The target was the LCCL domain of mouse cysteine-rich secretory protein LCCL domain-containing 2.

Target sequence: TETAVDCHATVAQLCPFEKPATHCPRIQCPARCGEEPSYWAPVYGTNIYADTSSICKAAVHAGVIVDEVGGYADVMPVDKKKSYVGSLRNGVQSESLNTPQNGN

Starting antibody Fv, with heavy (HC) and light (LC) chains each numbered sequentially: VH: EVQLVQSGAEVKKPGSSVKVSCKASGGTYRDIVDSWVRQAPGQGLEWMGGIIPSLGRTNYAQKFQGRVTITADESTSTAYMELSSLRSEDTAVYYCARVAEDEEGGLKISWGQGTLVTVSS VL: NFMLTQPHSVSESPGKTVTISCTRSSGNIGISPVYWYQQRPGSAPTTVIYRNSNRPSGVPDRFSGSIDSSSNSASLTISGLKTEDEADYYCQSVDSSIPLVVFGGGTKLTVL

Here is the predicted structure of the unmutated complex.
Amino acid sequence: TETAVDCHATVAQLCPFEKPATHCPRIQCPARCGEEPSYWAPVYGTNIYADTSSICKAAVHAGVIVDEVGGYADVMPVDKKKSYVGSLRNGVQSESLNTPQNGN
Amino acid sequence: EVQLVQSGAEVKKPGSSVKVSCKASGGTYRDIVDSWVRQAPGQGLEWMGGIIPSLGRTNYAQKFQGRVTITADESTSTAYMELSSLRSEDTAVYYCARVAEDEEGGLKISWGQGTLVTVSS
Amino acid sequence: NFMLTQPHSVSESPGKTVTISCTRSSGNIGISPVYWYQQRPGSAPTTVIYRNSNRPSGVPDRFSGSIDSSSNSASLTISGLKTEDEADYYCQSVDSSIPLVVFGGGTKLTVL
Repeated sequence: TETAVDCHATVAQLCPFEKPATHCPRIQCPARCGEEPSYWAPVYGTNIYADTSSICKAAVHAGVIVDEVGGYADVMPVDKKKSYVGSLRNGVQSESLNTPQNGN
Repeated sequence: EVQLVQSGAEVKKPGSSVKVSCKASGGTYRDIVDSWVRQAPGQGLEWMGGIIPSLGRTNYAQKFQGRVTITADESTSTAYMELSSLRSEDTAVYYCARVAEDEEGGLKISWGQGTLVTVSS
Repeated sequence: NFMLTQPHSVSESPGKTVTISCTRSSGNIGISPVYWYQQRPGSAPTTVIYRNSNRPSGVPDRFSGSIDSSSNSASLTISGLKTEDEADYYCQSVDSSIPLVVFGGGTKLTVL
């Protein structure tokens, strides 16, 4: 199945993480999500993104879609990391994020 | 560091309109979002709407849809909020706020000094 | 849409620690970042916490922010209270699917 979204949709909104994670729909992204400000469409991480990231802007950052045309992204939920490192890729600046954890 | 300077206080009659300006200065910024927030006497903060100046795209709180117009002029680094069909309950201090990324990738949120708009007959 | 609920007022003595809660009415608190603003009487708000737990430069490290999924709330904690901390405090979040800024009702902090 395919789900059309706007530039602000996140994994947390569309793919509620349950144990075990089962399925995220294939995401249809509009063009130009890379132009959205990080206040409304944040991206945290590089290659592996926090689930609070904009799916479509993260897809531009990762190179999965070309910003000018949009396209489809397949989301694979993974376990949360204790930190995510931001970077500038494909015209998108992502942010670093540290998640609270016991230990380490 | 960004500074936001707003236009001065205004006294208006019911049924009229007001347009408040907010000029930004200082610093190098990207991913800018300008918001407008008001505060009636003794009350809390109420978001009215915002604009992405580079795109000219706006979003308005439902309560103000149809009465508020937010614009931006990138050449002067100035945002504007116009509220029409004023009523006495629109008496409030109106704030602009700017959210932007600084050169280190962190978010900077700055507030203007506020503009008192008094609506009285 | 969701609401953010804060206690109307809190008070505590200088030197002590206070925590101000901000409870989200629907949806998980962790879906969108939470911001905290301080507003002293007669002044514009200033930002003390952004994105749940980050302090802007110039904000003392005695200000801290956190979120708690079990109570579906965010918290602003101020340790080592000073009389200058007496102010109204607002939490704020964003509904990113329909960009919409949501403020809590505000909490008046009194330092006795």

Every structure and every judgment about binding in this account came from computation, not from experiment.

The first design introduced LC Ile31Asp in CDR-L1, a mutation predicted to be neutral. The isoleucine had rested against Ala12 in a helix of the target. Aspartate offered a short, charged side chain in place of that nonpolar surface, but it could not be positioned reliably, so the contacts did not explain why the exchange was tolerated. The starting antibody remained the template, the design on which the next mutation was made.

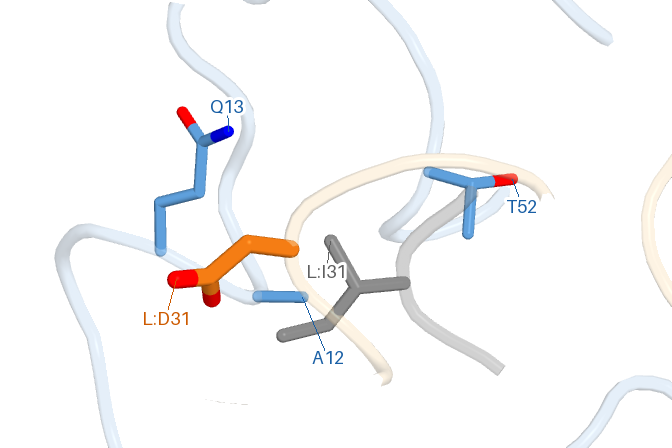
LC Ile31Asp is shown near target Ala12, Gln13 and Thr52, with the old side chain in gray, the new one in orange and the target residues in blue. Only one of the repeated predictions is pictured each time, with dashes for its possible hydrogen bonds; only those that persist from model to model count as bonds in the text.

With LC Pro99Phe in CDR-L3, the modelled interface deteriorated. Proline had lain against two loop residues of the target, His8 and Trp40, whereas the placement of phenylalanine was uncertain. Proline restricts the backbone, and replacing it with a large hydrocarbon ring may have loosened the loop without supplying a compensating interaction. The mutation was dropped.

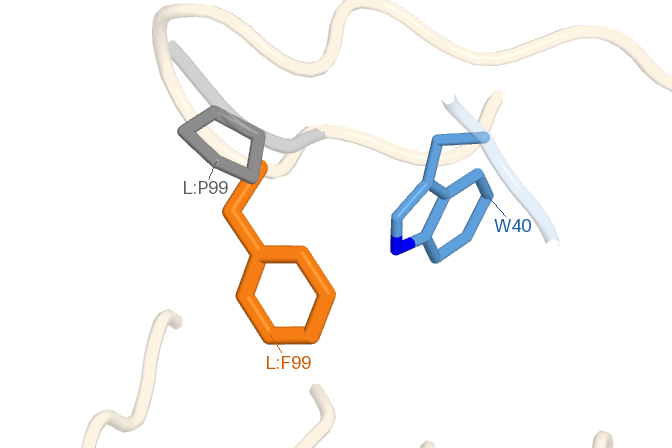
LC Pro99Phe is shown beside target Trp40, with the old binder superimposed on the new pose.

HC Glu101Lys reversed a charge in CDR-H3 and left predicted affinity essentially unchanged. Glutamate had hydrogen-bonded to target Ser38 while sitting close to the like charge of target Glu95. Lysine kept the hydrogen bond, formed a salt bridge with Glu95, and both touched target Gln93 and bonded to its backbone. Further hydrogen bonds appeared elsewhere, while HC Ile52 lost contact with target Trp40. Exposed polar groups must shed water in order to pair, and that cost, together with the lost packing, may have offset the better charge match. The template was kept.

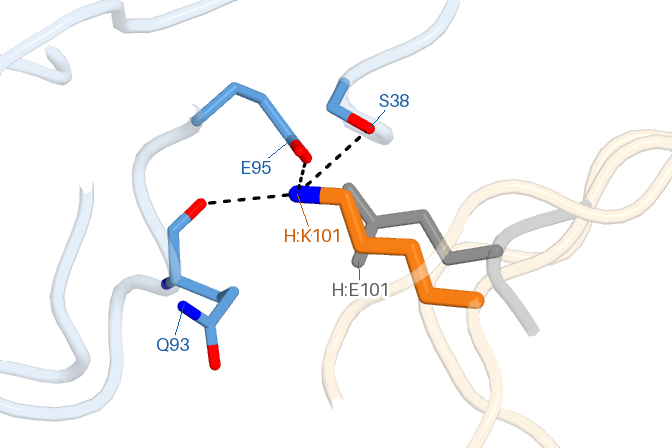
HC Glu101Lys is shown with target Ser38, Gln93 and Glu95.

Also in CDR-H3, HC Leu107Val was predicted to be neutral. Leucine had only grazed target Ser38 and Tyr39, so a shorter aliphatic side chain probably had little to lose, although the contacts of valine could not be established. The mutation was not carried forward.

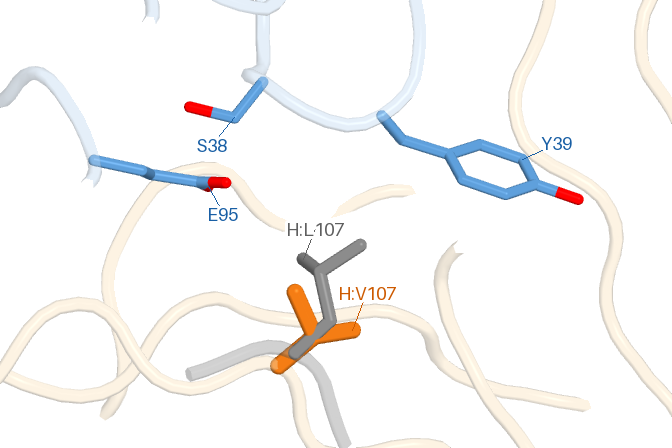
HC Leu107Val is shown with target Ser38, Tyr39 and Glu95.

The design HC Val33Trp/Arg57Tyr, altered in CDR-H1 and CDR-H2, underperformed the template in silico. Valine had fitted against target Pro37, Tyr39 and Trp40, and arginine had formed a salt bridge with target Glu36. Neither replacement took up a well-defined position. Tryptophan may have been too large for the space that valine occupied, and tyrosine lacked the charge to sustain the ion pair, but the two effects could not be separated. Both mutations were discarded.

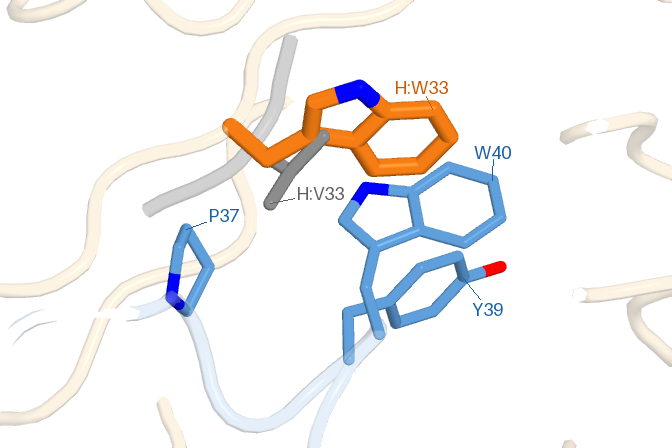
HC Val33Trp is shown with target Pro37, Tyr39 and Trp40.

When LC Pro99Tyr was introduced in CDR-L3, predicted affinity rose. Like proline, tyrosine lay against target His8 and Trp40, but it also hydrogen-bonded to His8 and to target Glu36. Phenylalanine had been unfavorable in the same background, which pointed to the phenolic hydroxyl as the useful feature: able both to donate and to accept a hydrogen bond, it plausibly anchored the ring between an imidazole and a carboxylate.

The surrounding contacts shifted as well. HC Asp31 and LC Arg51 gained hydrogen bonds to target Ser38, the latter to its backbone, and HC Leu55 met target Glu35. Meanwhile HC Val33 and Ile52 lost contact with target Trp40, and LC Ser96 gave up its bond to target Gln13. This design became the template.

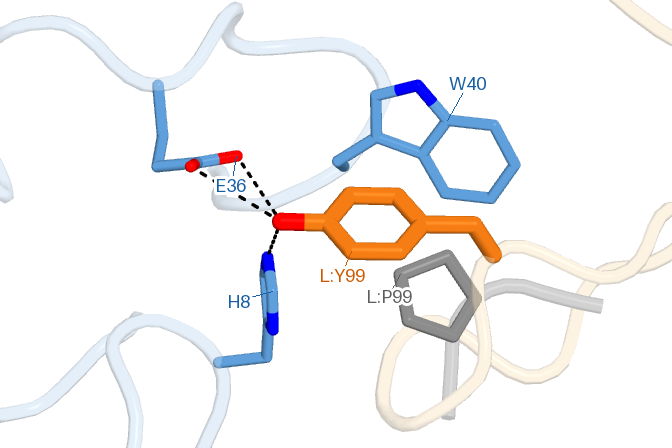
LC Pro99Tyr is shown with target His8, Glu36 and Trp40.

The design carrying LC Tyr99Ser was predicted to bind more weakly than this template. Serine still touched target Trp40, but the packing against His8 and the hydrogen bonds to His8 and Glu36 of the target disappeared. HC Val33 and Ile52 returned to Trp40, evidently without making up the difference. A hydroxyl alone thus seemed insufficient, presumably because it needed the length of the aromatic ring to reach its partners. Tyrosine was retained.

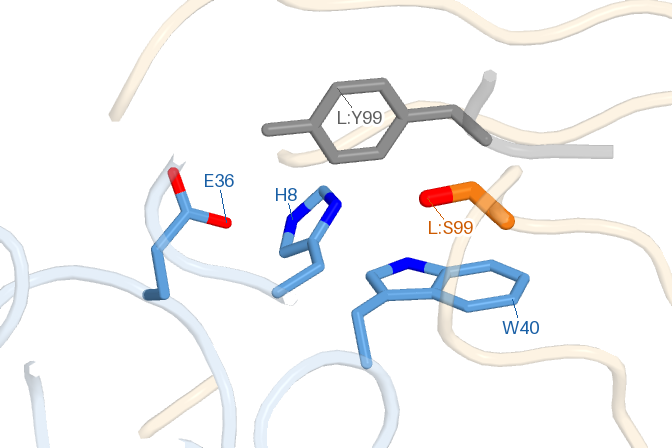
LC Tyr99Ser is shown with target His8, Glu36 and Trp40.

HC Glu101Gln/LC Ile31Tyr changed CDR-H3 and CDR-L1 together, and the modelled interface improved. In the template, glutamate had hydrogen-bonded to target Ser38 and leaned on target Gln93. Glutamine packed against both and bonded to the backbone of Gln93, a role suited to an amide, which can donate a hydrogen bond as a carboxylate cannot. On the light chain, isoleucine had contacted target Ala12 and Gln13, and tyrosine settled against Gln13. Elsewhere, LC Val101 gained contact with target Tyr39, and HC Asp31 lost its bond to Ser38.

Removing a negative charge near target Glu95 might have helped, yet lysine had also removed it, and had also reached the Gln93 backbone, with no net benefit. Neither mutation could be credited on its own, and both entered the template.

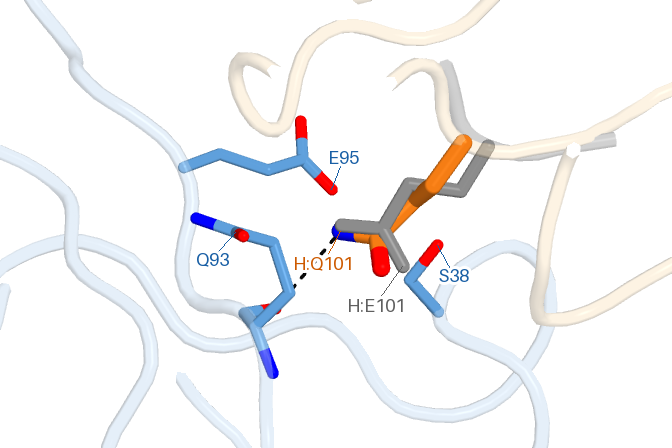
HC Glu101Gln is shown with target Ser38, Gln93 and Glu95.

LC Tyr99Ile, in CDR-L3, was predicted to be deleterious. Isoleucine preserved the packing against target His8 and Trp40 but could not reproduce the hydrogen bonds to His8 and Glu36. In the same loop, LC Val94 lost its contact with Trp40, and LC Ser96 lost its packing against His8 and its bond to the Trp40 backbone, although contacts appeared in CDR-H2 and CDR-L2. As with phenylalanine, nonpolar bulk seemed to meet only part of the needs of this site. The template stood.

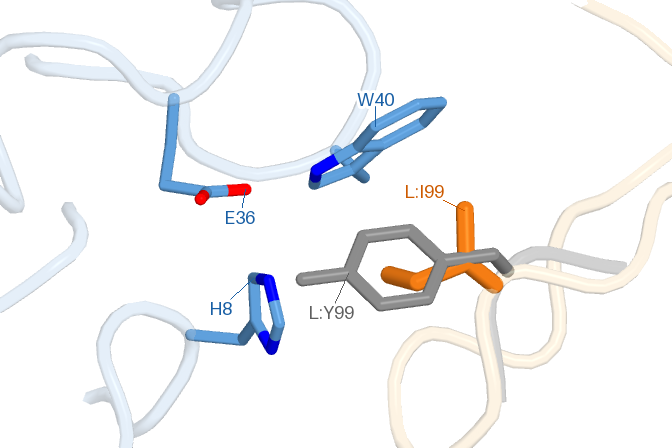
LC Tyr99Ile is shown with target His8, Glu36 and Trp40.

With HC Arg30Tyr/LC Arg51His, in CDR-H1 and CDR-L2, predicted affinity fell sharply. HC Arg30 had rested on target Gln93. LC Arg51 had been more extensively engaged with the target, forming a salt bridge with Glu95, hydrogen-bonding to Tyr44 and the Ser38 backbone, and lying against Tyr44. Neither new residue could be placed with confidence. Histidine, being shorter and mostly uncharged, was unlikely to maintain that network, though the heavy-chain mutation may also have contributed. Neither was kept.

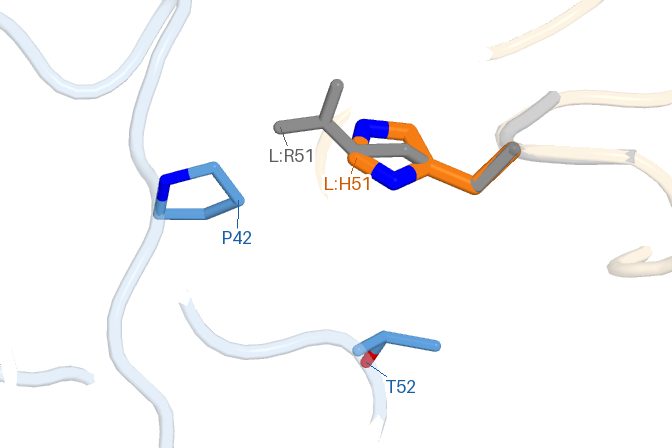
LC Arg51His is shown with target Pro42 and Thr52, with the old binder superimposed on the new pose.

HC Arg30Asn/LC Asp95Trp, in CDR-H1 and CDR-L3, underperformed in silico by a wide margin. The arginine had contacted target Gln93, while the aspartate had merely brushed target Trp40, and the model gave no dependable arrangement for their replacements. A bulky indole might have distorted CDR-L3 between the contact residues LC Val94 and Ser96. However, this design and the previous one both lacked HC Arg30, so that residue may have mattered more than its modest contact suggested. The template was unchanged.

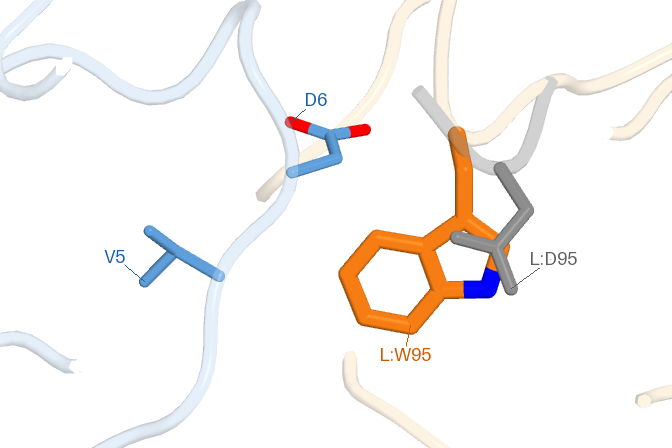
LC Asp95Trp is shown with target Val5 and Asp6, with the old binder overlaid on the new pose.

The combination HC Gln101Glu/LC Tyr99Ser, spanning both CDR3 loops, was predicted to bind far more weakly. It removed the glutamine that had bonded to the backbone of target Gln93 and the tyrosine that had linked target His8, Glu36 and Trp40. Where the substitutes lay was unclear. Serine had already been unfavorable by itself, and the larger drop here was consistent with an added cost from glutamate, although the two comparisons used different templates. Both mutations were rejected.

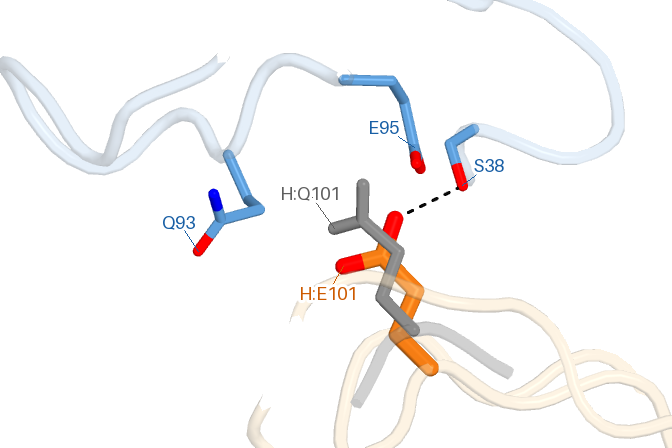
HC Gln101Glu is shown with target Ser38, Gln93 and Glu95.

After LC Tyr99Lys in CDR-L3, the modelled interface deteriorated. Lysine hydrogen-bonded to target His8 and touched target Trp40, but it no longer packed against His8 and, despite its positive charge, formed no salt bridge with target Glu36. Among other shifts, LC Arg51 lost its bond to target Tyr44. A flexible chain with a polar tip was apparently a poor substitute for a rigid ring bearing one, and tyrosine stayed.

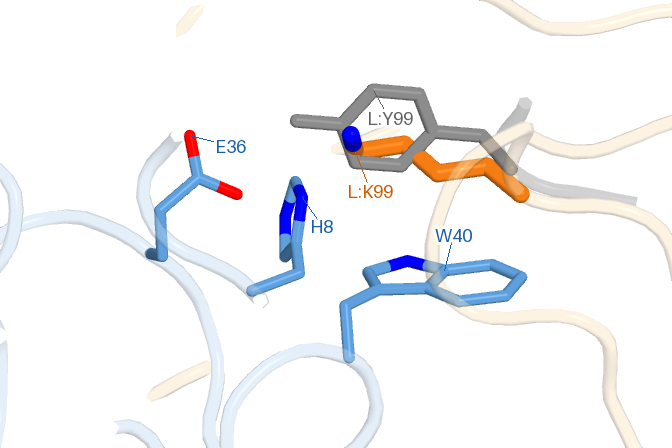
LC Tyr99Lys is shown with target His8, Glu36 and Trp40.

HC Gly106Ser, in CDR-H3, was predicted to be slightly beneficial. Neither residue made a persistent contact with the target, and LC Val101 lost its contact with target Tyr39, so the interface did not account for the small gain. Serine might have restrained the loop more than glycine did, but this remained conjecture. The mutation was adopted.

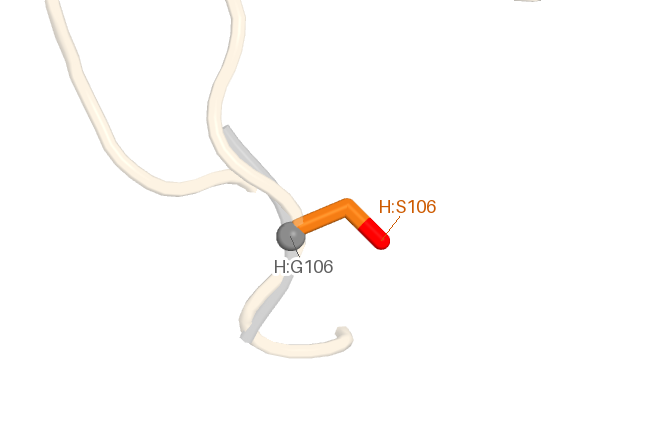
HC Gly106Ser is shown with no target residue close enough to be drawn.

The best design overall therefore carried HC Glu101Gln/Gly106Ser and LC Ile31Tyr/Pro99Tyr. It far outperformed the starting antibody in silico, and its interface was modelled with moderate confidence.

Final sequence: VH: EVQLVQSGAEVKKPGSSVKVSCKASGGTYRDIVDSWVRQAPGQGLEWMGGIIPSLGRTNYAQKFQGRVTITADESTSTAYMELSSLRSEDTAVYYCARVAQDEEGSLKISWGQGTLVTVSS VL: NFMLTQPHSVSESPGKTVTISCTRSSGNIGYSPVYWYQQRPGSAPTTVIYRNSNRPSGVPDRFSGSIDSSSNSASLTISGLKTEDEADYYCQSVDSSIYLVVFGGGTKLTVL

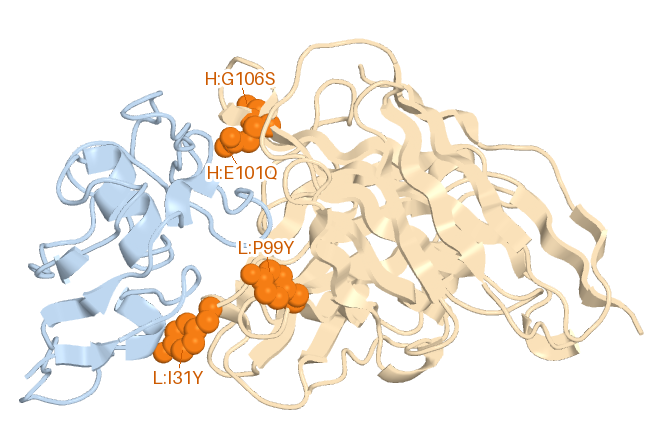
The whole final complex is shown with the target in pale blue, the binder in pale orange and the side chains that differ from the start as orange spheres.

Taken together, the predictions favored a binder that surrounded the target loop from Glu36 to Trp40 while also reaching His8, Gln93 and Glu95. The clearest preference was for tyrosine at LC position 99, combining a ring against target His8 and Trp40 with hydrogen bonds to His8 and Glu36. Glutamine at HC position 101 and tyrosine at LC position 31 were favored as a pair, and serine at HC position 106 marginally. The best model also kept LC Arg51 and HC Arg57 opposite target Glu95 and Glu36, HC Arg30 beside target Gln93, and the compact HC Val33 against target Pro37 and Tyr39, although these were varied only in double mutants. LC Tyr35, Gln92, Val94 and Ser96 and HC Val99, never varied, supplied further packing and hydrogen bonds around target Tyr39 and Trp40.

The predictions argued against side chains at LC position 99 that offered only part of tyrosine's chemistry, and against paired mutations that removed an interfacial arginine while adding aromatic bulk. They also gave no reward for simply reversing the charge at HC position 101, even though a salt bridge resulted.